Student: The target is the host attachment protein from Burkholderiales: MNTQWIVVANAASARIFRRESAKAPLAPVAAFTREESRLHASALGTDRPGSQAADNSQGLTHFEPRSDLHRKEHQRFAKEIARQLDEGLKAGAFGTLTVFASDPFMGELKAELSEAVSQRLKAAHNTDLTHVGIAELERRICDAQSAAL

The starting design is a 94-residue minibinder: SAAEEAAKAPPNEPVLGPAERLPDGKVQATLYVRHEPMLIAGDPRFSMREFYSVIAFYFAELAGVELSPEEIEELVDEFMEHPTVRLKPRRGRQ

Predicted starting complex, target first:
């Protein structure tokens, strides 16, 4: 099987895509979102008052003061992603894995991967692409794979 | 079931199954895209309405459309009212 899975993640959200070859379009497999990501809270008119208290135009850079608590939450999130990857590998859903993740989170995720999944990891890019739409994401992934020559 | 509805739908009409809260508190749903399941999961702090809003965002991104806040609310209302929803593509941005 030549099916590739591609993970795009940071500590607050993750998307898993698959494709049959380097030139095939991406197809979605899974998405994971922590509530604190606030991905579209302001744009969606949420009932939650906390989403309106942020004074920055928002983004994950506002969120950092409690490093130990966030570290445990990040580890738990990484475990959830790793479990999905392990389940997919056991089901024969992919043969190779590529990961794009922010610097701090890449280490957390790698530490949680099973031995079997780790053996399938062909590339790990310390790049946070979670904010990138699907069309641009396909281009960025294609460029990264071509540059790996 | 949502899987049965997805098998009947054209490939360009995704089908959303019901969101469920799991015993550990997490929420999840399956969105069938071109007849293939996509798992969407959220942590326990999401209300069902918030979780369906995240799903509506992912649908809009996958469809390549931009939805207004009112359109998102309408879609979320539909998700909350129906156990299985077939999502027809819109041409508003073509």
């Amino acid at each position: 099987m030549n099916t590739q899975w591609i993970v795009v993640a940071n500590a607050a959200s993750a998307r898993i895509f698959r494709r049959e070859s380097a030139k095939a379009p991406l197809a979605p497999v899974a998405a994971f979102t922590r509530e604190e990501s606030r991905l579209h809270a302001s744009a969606l008119g949420t009932d939650r008052p906390g989403s309106q208290a942020a004074d920055n135009s928002q983004g994950l850079t506002h969120f950092e003061p409690r490093s130990d608590l966030h570290r445990k939450e990040h580890q738990r999130f990484a475990k959830e992603i790793a479990r999905q990857l392990d389940e997919g590998l056991k089901a024969g859903a992919f043969g190779t894995l590529t990961v794009f993740a922010s610097d701090p989170f890449m280490g957390e995720l790698k530490a949680e991967l099973s031995e079997a999944v780790s053996q399938r990891l062909k590339a790990a890019h310390n790049t946070d692409l979670t904010h990138v739409g699907i069309a641009e994401l396909e281009r960025r992934i294609c460029d990264a794979q071509s540059a790996a020559l | 079931s949502a899987a049965e509805e997805a098998a009947k739908a054209p490939p360009n009409e995704p089908v959303l199954g019901p969101a469920e809260r799991l015993p550990d508190g997490k929420v999840q749903a399956t969105l069938y895209v071109r007849h293939e399941p996509m798992l969407i999961a959220g942590d326990p702090r999401f209300s069902m309405r918030e979780f369906y809003s995240v799903i509506a965002f992912y649908f809009a991104e996958l469809a390549g459309v931009e939805l207004s806040p009112e359109e998102i609310e309408e879609l979320v209302d539909e998700f909350m009212e129906h156990p299985t929803v077939r999502l027809k593509p819109r041409r508003g941005r073509q």

How does it sit on the target?

Tutor: The structures and binding effects are all computed estimates, which only experiments could confirm. A binder strand pairs with a target strand, with backbone hydrogen bonds running from binder Leu39, Ala41 and the loop residue Asp43 to target Val29, Ala31 and Thr33. That loop lies over target Arg34 and Glu35, while binder Val33, Met38 and Leu62 gather around target Pro28. A binder helix adds further contacts, including a salt bridge from Glu61 to target Arg15.

Student: What does A41R do in the pairing strand?

Tutor: Besides its backbone bonds, binder Ala41 rests against target Phe32. The mutation is a predicted loss. Arginine keeps the backbone bonds but gives up the Phe32 contact and comes near target Arg83, so charge repulsion probably contributes. Binder Tyr58 also loses contact with target Arg15 and Thr33.

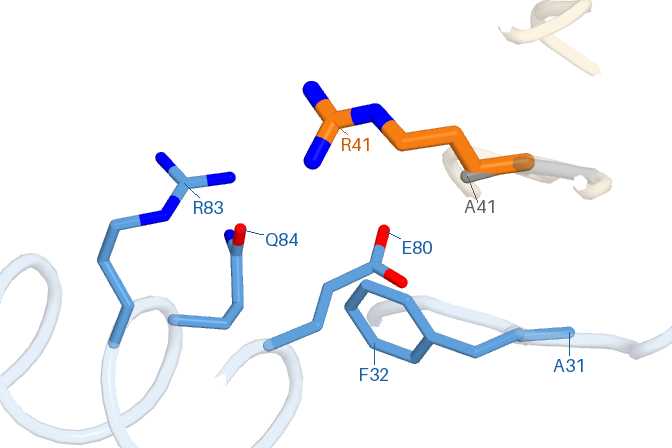
A41R, with the old side chain gray, the new one orange, and target residues including Phe32 and Arg83 blue. In every panel, a dashed line is a polar contact in that particular model; the description keeps to bonds found in a majority of the models.

Student: And D43N?

Tutor: Binder Asp43 lies against target Arg34 and Glu35, and hydrogen-bonds to the backbones of Thr33 and Glu35. This candidate ranks far lower, with no reliable placement on the target. Asparagine is similar in size but neutral, which suggests that the carboxylate matters here.

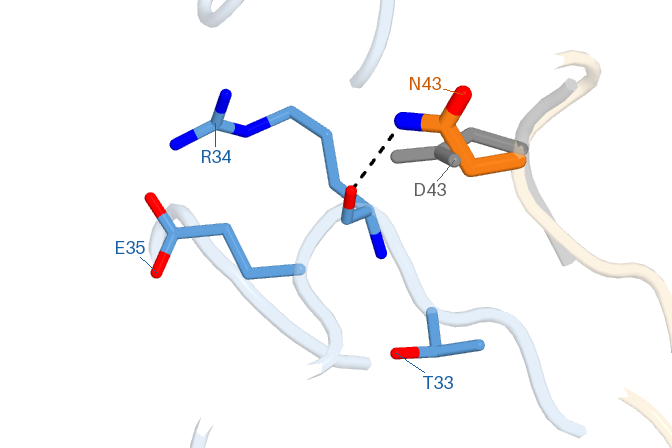
D43N beside target Thr33, Arg34 and Glu35.

Student: What about G42Y, next door?

Tutor: Binder Gly42 only grazes target Thr33. Tyrosine brings a large predicted loss, and the binding mode becomes uncertain. There may be no room for a ring at this end of the strand.

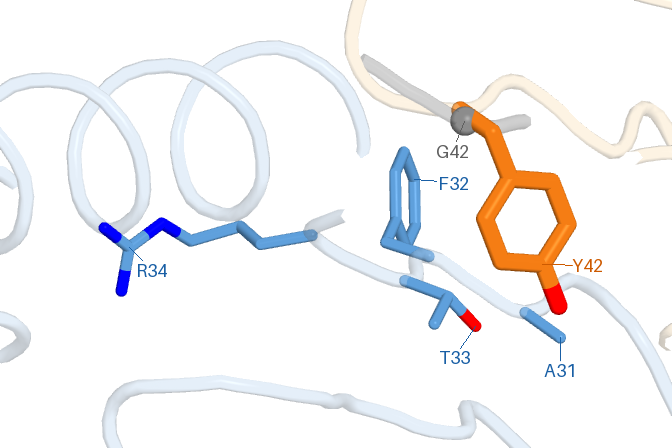
G42Y overlaid on the reference pose, near target Ala31 through Arg34.

Student: How does R45L fare?

Tutor: Binder Arg45, in the loop, touches target Glu35 and forms a salt bridge with target Glu36, though it is also near the positive Arg34. Leucine comes out far behind in the prediction, without a dependable pose. A hydrophobic side chain probably suits this charged patch poorly.

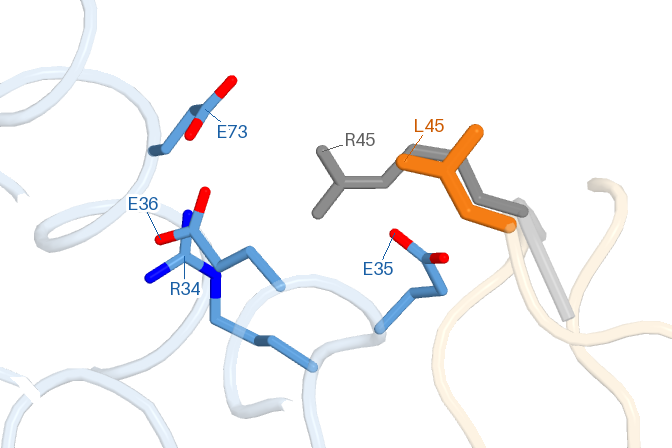
R45L overlaid on the reference pose, with target Arg34, Glu35, Glu36 and Glu73.

Student: What happens with G42A?

Tutor: This again replaces the glycine that grazes target Thr33. The candidate ranks higher and becomes the reference. Alanine hardly touches Thr33 either, and binder Arg45 loses its salt bridge and Tyr58 its hydrogen bond, so contacts don't explain the gain. Alanine may steady the strand while fitting where tyrosine cannot. The Arg45 bridge itself also appears dispensable.

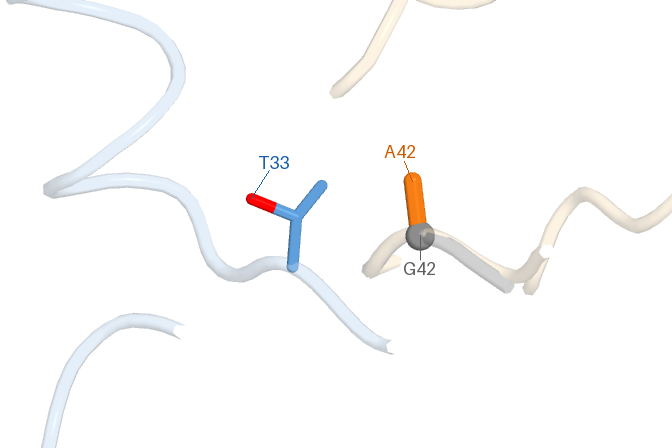
G42A next to target Thr33.

Student: With Ala42 in place, what does I40Y/E61W do?

Tutor: Binder Ile40 brushes target Ala31, while Glu61 pairs with target Arg15 and touches Gly133. The result is a large predicted loss, with no trustworthy pose. Either removing the salt bridge or adding bulky rings could be responsible, and the two mutations can't be separated.

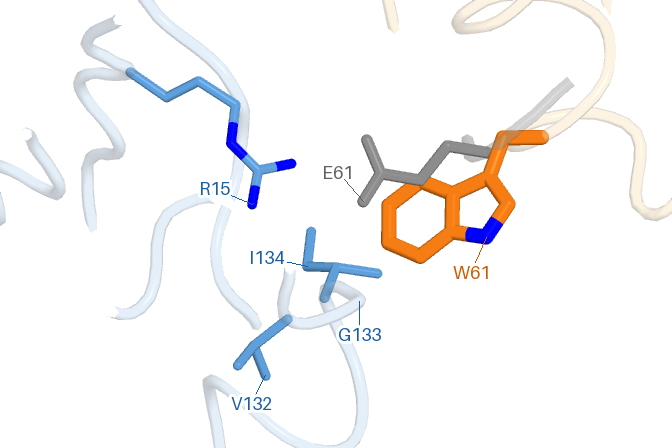
E61W overlaid on the reference pose, near target Arg15, Gly133 and Ile134.

Student: And S53R, on the helix?

Tutor: Binder Ser53 touches target Leu44 in the starting design but has no steady partner in the reference. Arginine comes out ahead in the prediction and is carried forward. It forms a salt bridge with target Glu36, plausibly because its long, positive side chain spans a gap that serine cannot.

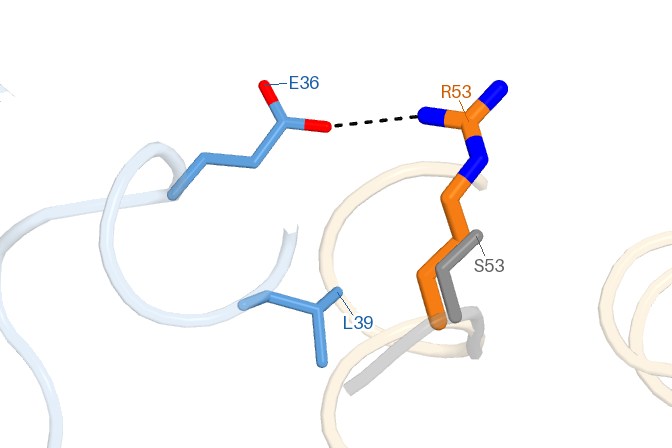
S53R with target Glu36 and Leu39.

Student: What comes of P14M/E36R?

Tutor: Binder Pro14, in the first strand, has no lasting target contact. Binder Glu36, initially salt-bridged to target Arg18, now simply rests against it. The pair gives a predicted gain, and both mutations join the reference. Met14 finds no steady partner, and Arg36 lies against Arg18 despite their like charges, so these contacts offer no explanation. Elsewhere, binder Glu61 gains a hydrogen bond to the backbone of target Ile134. That may help, but neither mutation can be credited alone.

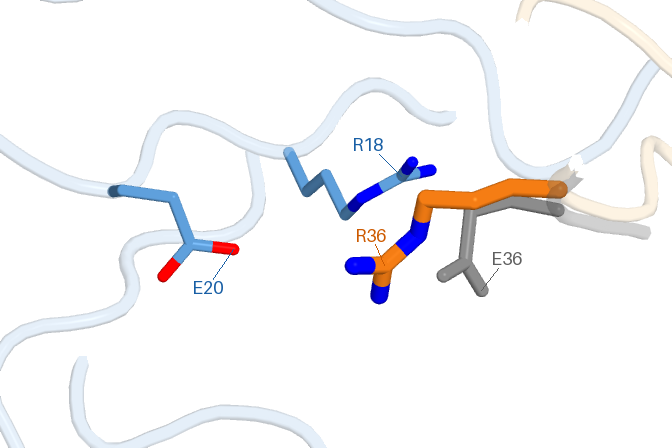
E36R near target Arg18 and Glu20.

Student: How about F57T?

Tutor: Binder Phe57 leans from the helix onto target Leu39 and His40. The prediction is essentially unchanged, so the reference keeps phenylalanine. Threonine makes no steady contact, and binder Arg53 loses its salt bridge too. The ring therefore seems optional, and that bridge may not be the whole reason S53R helps.

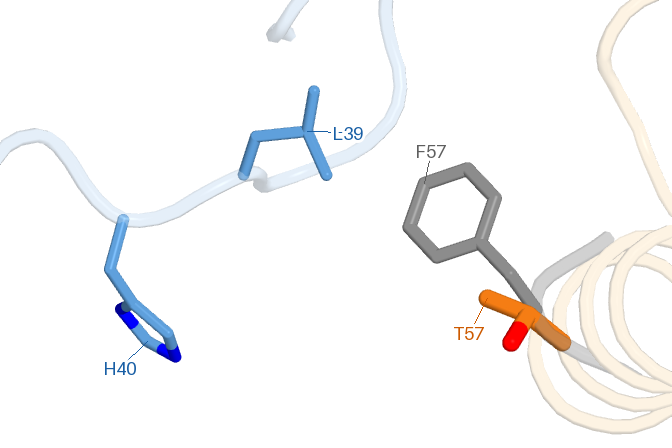
F57T beside target Leu39 and His40.

Student: What does E50Q/L62I do?

Tutor: On the same helix, binder Glu50 now sits against the like-charged target Glu36, and Leu62 touches target Pro28. The candidate ranks far lower and can't be placed with confidence. Removing a repulsion would ordinarily help, so isoleucine's branching near the backbone may be disturbing the helix or its fit at Pro28. Neither mutation is tested alone, however.

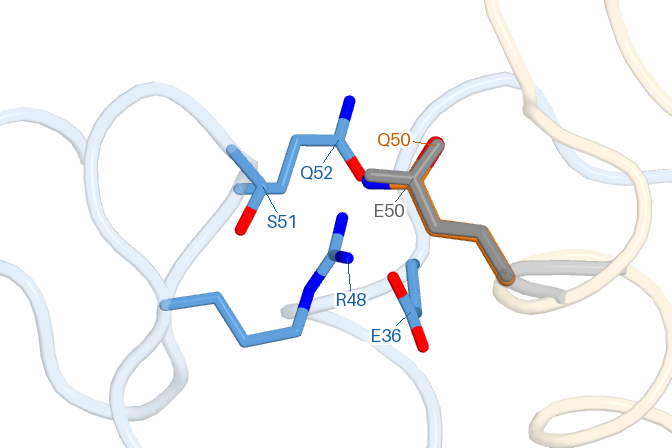
E50Q overlaid on the reference pose, with target Glu36, Arg48, Ser51 and Gln52.

Student: And P69A?

Tutor: Binder Pro69, in the following helix, has no stable contact with the target. Alanine ranks about level and isn't kept. It just brushes target Ala43, suggesting a peripheral position. Binder Glu61 loses its contacts with target Ile134, so those seem not to be essential.

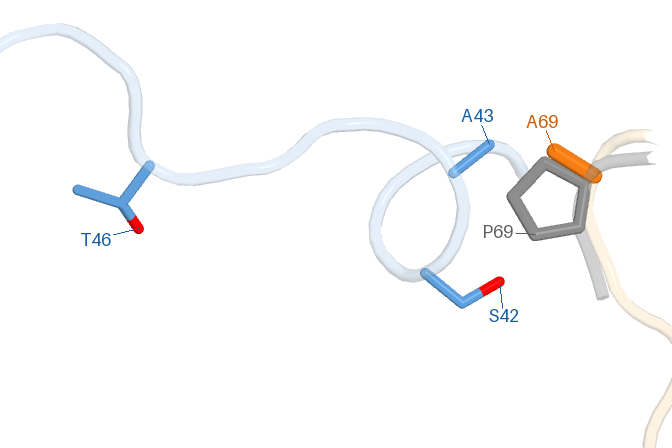
P69A near target Ser42, Ala43 and Thr46.

Student: What about F46L/F57Y?

Tutor: Binder Phe46 spreads from the loop across target Thr33, Arg34, Glu35 and Glu36, while Phe57 meets target Leu39 and His40. This pair comes out behind in the prediction. Leu46 retains only Glu35, and Tyr57 touches target Ala43 instead. Since position 57 tolerates threonine, the reduced coverage at 46 is the likelier cause, though tyrosine could carry its own cost.

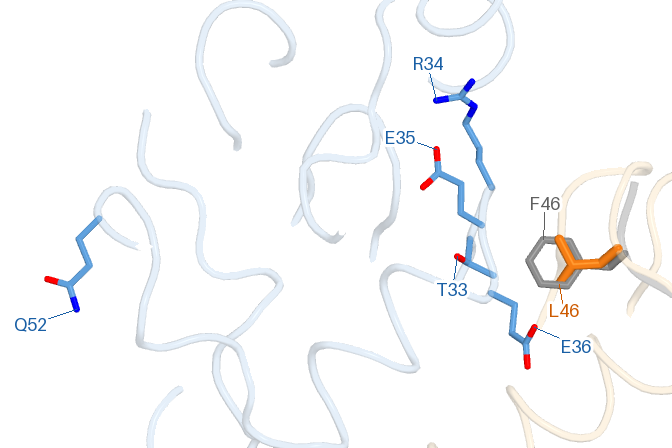
F46L against target Thr33 through Glu36.

Student: How does M38F compare?

Tutor: Binder Met38 lies along target Pro28, Val29 and Ala30. Phenylalanine produces a large predicted loss and leaves no convincing pose. Flexible methionine can presumably follow this surface in a way that a rigid ring cannot.

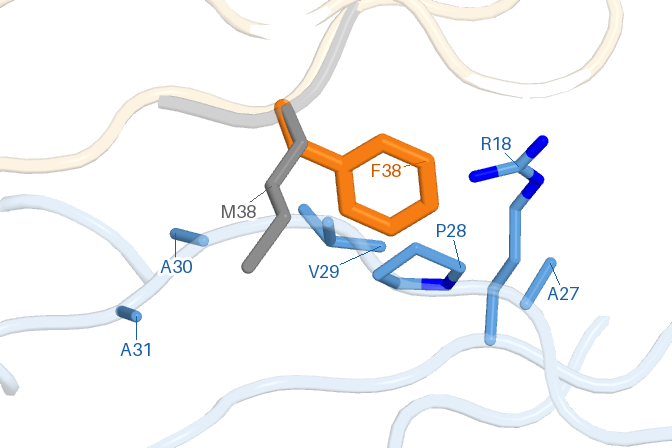
M38F overlaid on the reference pose, near target Pro28, Val29 and Ala30.

Student: And V33A/A41G?

Tutor: Binder Val33 touches target Pro28, and Ala41 touches target Phe32. The candidate ranks lower. Both contacts disappear, although Gly41 keeps the backbone bonds. Lost packing and a more flexible strand are plausible causes, with each mutation's share unknown.

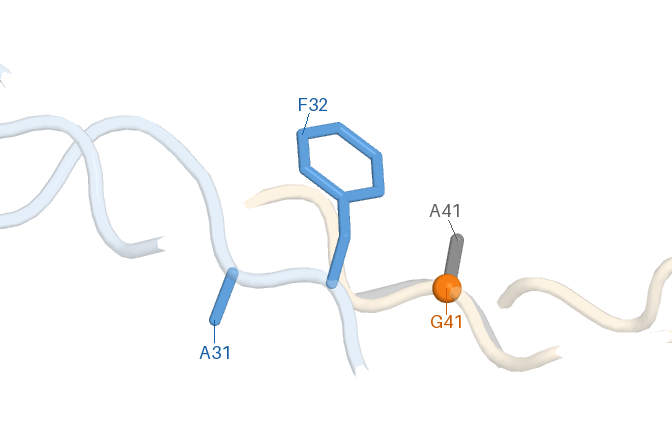
A41G opposite target Ala31 and Phe32.

Student: What does A41P do there?

Tutor: The backbone of binder Ala41 bonds to target Ala31 and Thr33. Proline comes out far behind in the prediction, with no reliable complex. It lacks an amide hydrogen and restricts the backbone, so it probably breaks the strand pairing that arginine and glycine preserve in their milder losses.

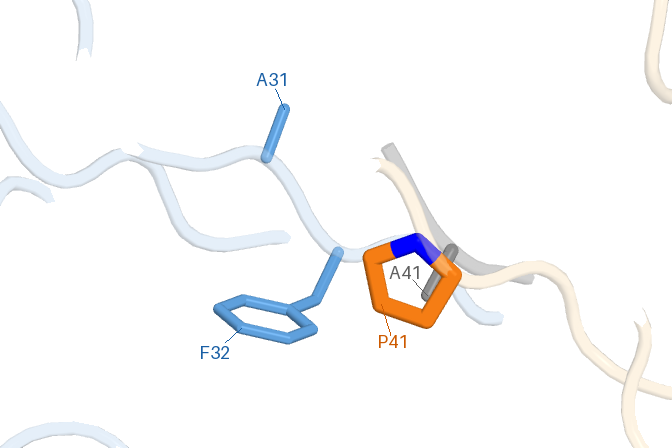
A41P overlaid on the reference pose, with target Ala31 and Phe32.

Student: How about L39K?

Tutor: Binder Leu39 makes backbone bonds with target Val29 and Ala31 and nestles against Ala30 and Phe32. The predicted loss is large, and the pose is unresolved. Lysine could in principle make the same backbone bonds, so the likely trouble is putting a charge against a nonpolar patch.

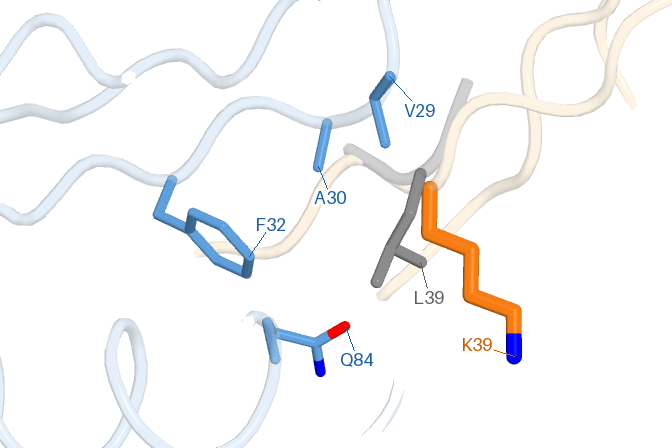
L39K overlaid on the reference pose, near target Val29, Ala30 and Phe32.

Student: What happens with R45Y/R53P?

Tutor: Binder Arg45 now just sits near target Arg34, while Arg53 forms its salt bridge with target Glu36. The candidate ranks lower. The binder shifts, with Tyr45 skimming target Glu35 and Arg38 and Pro53 meeting target Leu44. The bridge is gone, and binder Phe46 leaves target Glu35 and Glu36. Proline may distort the helix, but either mutation could contribute.

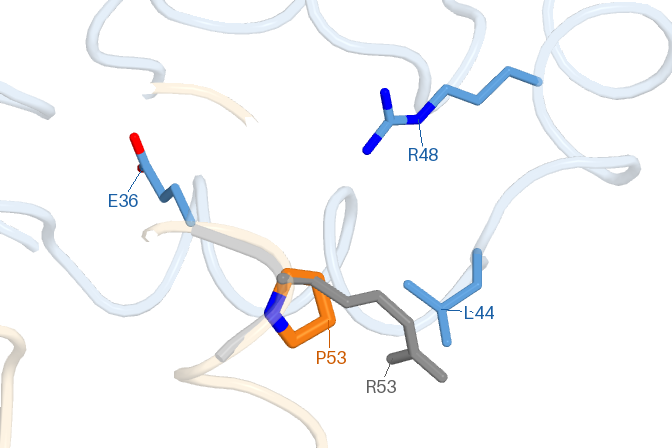
R53P with target Glu36, Leu44 and Arg48.

Student: Which design ranks highest overall?

Tutor: The one carrying P14M/E36R/G42A/S53R, which has a confidently modelled interface and comes out far ahead of the start in the prediction: SAAEEAAKAPPNEMVLGPAERLPDGKVQATLYVRHRPMLIAADPRFSMREFYRVIAFYFAELAGVELSPEEIEELVDEFMEHPTVRLKPRRGRQ

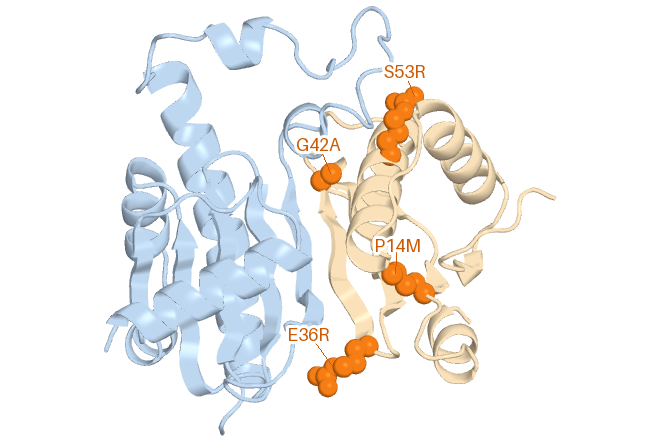
The final complex, with the target pale blue, the binder pale orange, and the P14M/E36R/G42A/S53R side chains as orange spheres.

Student: So what does this target want from a binder?

Tutor: The predictions favor a strand paired with target Val29 through Thr33, carrying closely fitted side chains: flexible Met38, hydrophobic Leu39, and small alanines at 41 and 42. In the binder's loop, they favor the carboxylate of Asp43, arginine over leucine at 45, and probably the ring of Phe46. On the helix, they favor Arg53 reaching toward target Glu36.

Paired mutations give more tentative support to binder Val33 and Leu62 around target Pro28, Glu61 beside target Arg15, and Met14 together with Arg36. Binder positions 57 and 69 look more forgiving. The things to avoid are aromatic bulk at 38 or 42, positive charge at 39 or 41, and proline at 41, in the middle of the backbone pairing.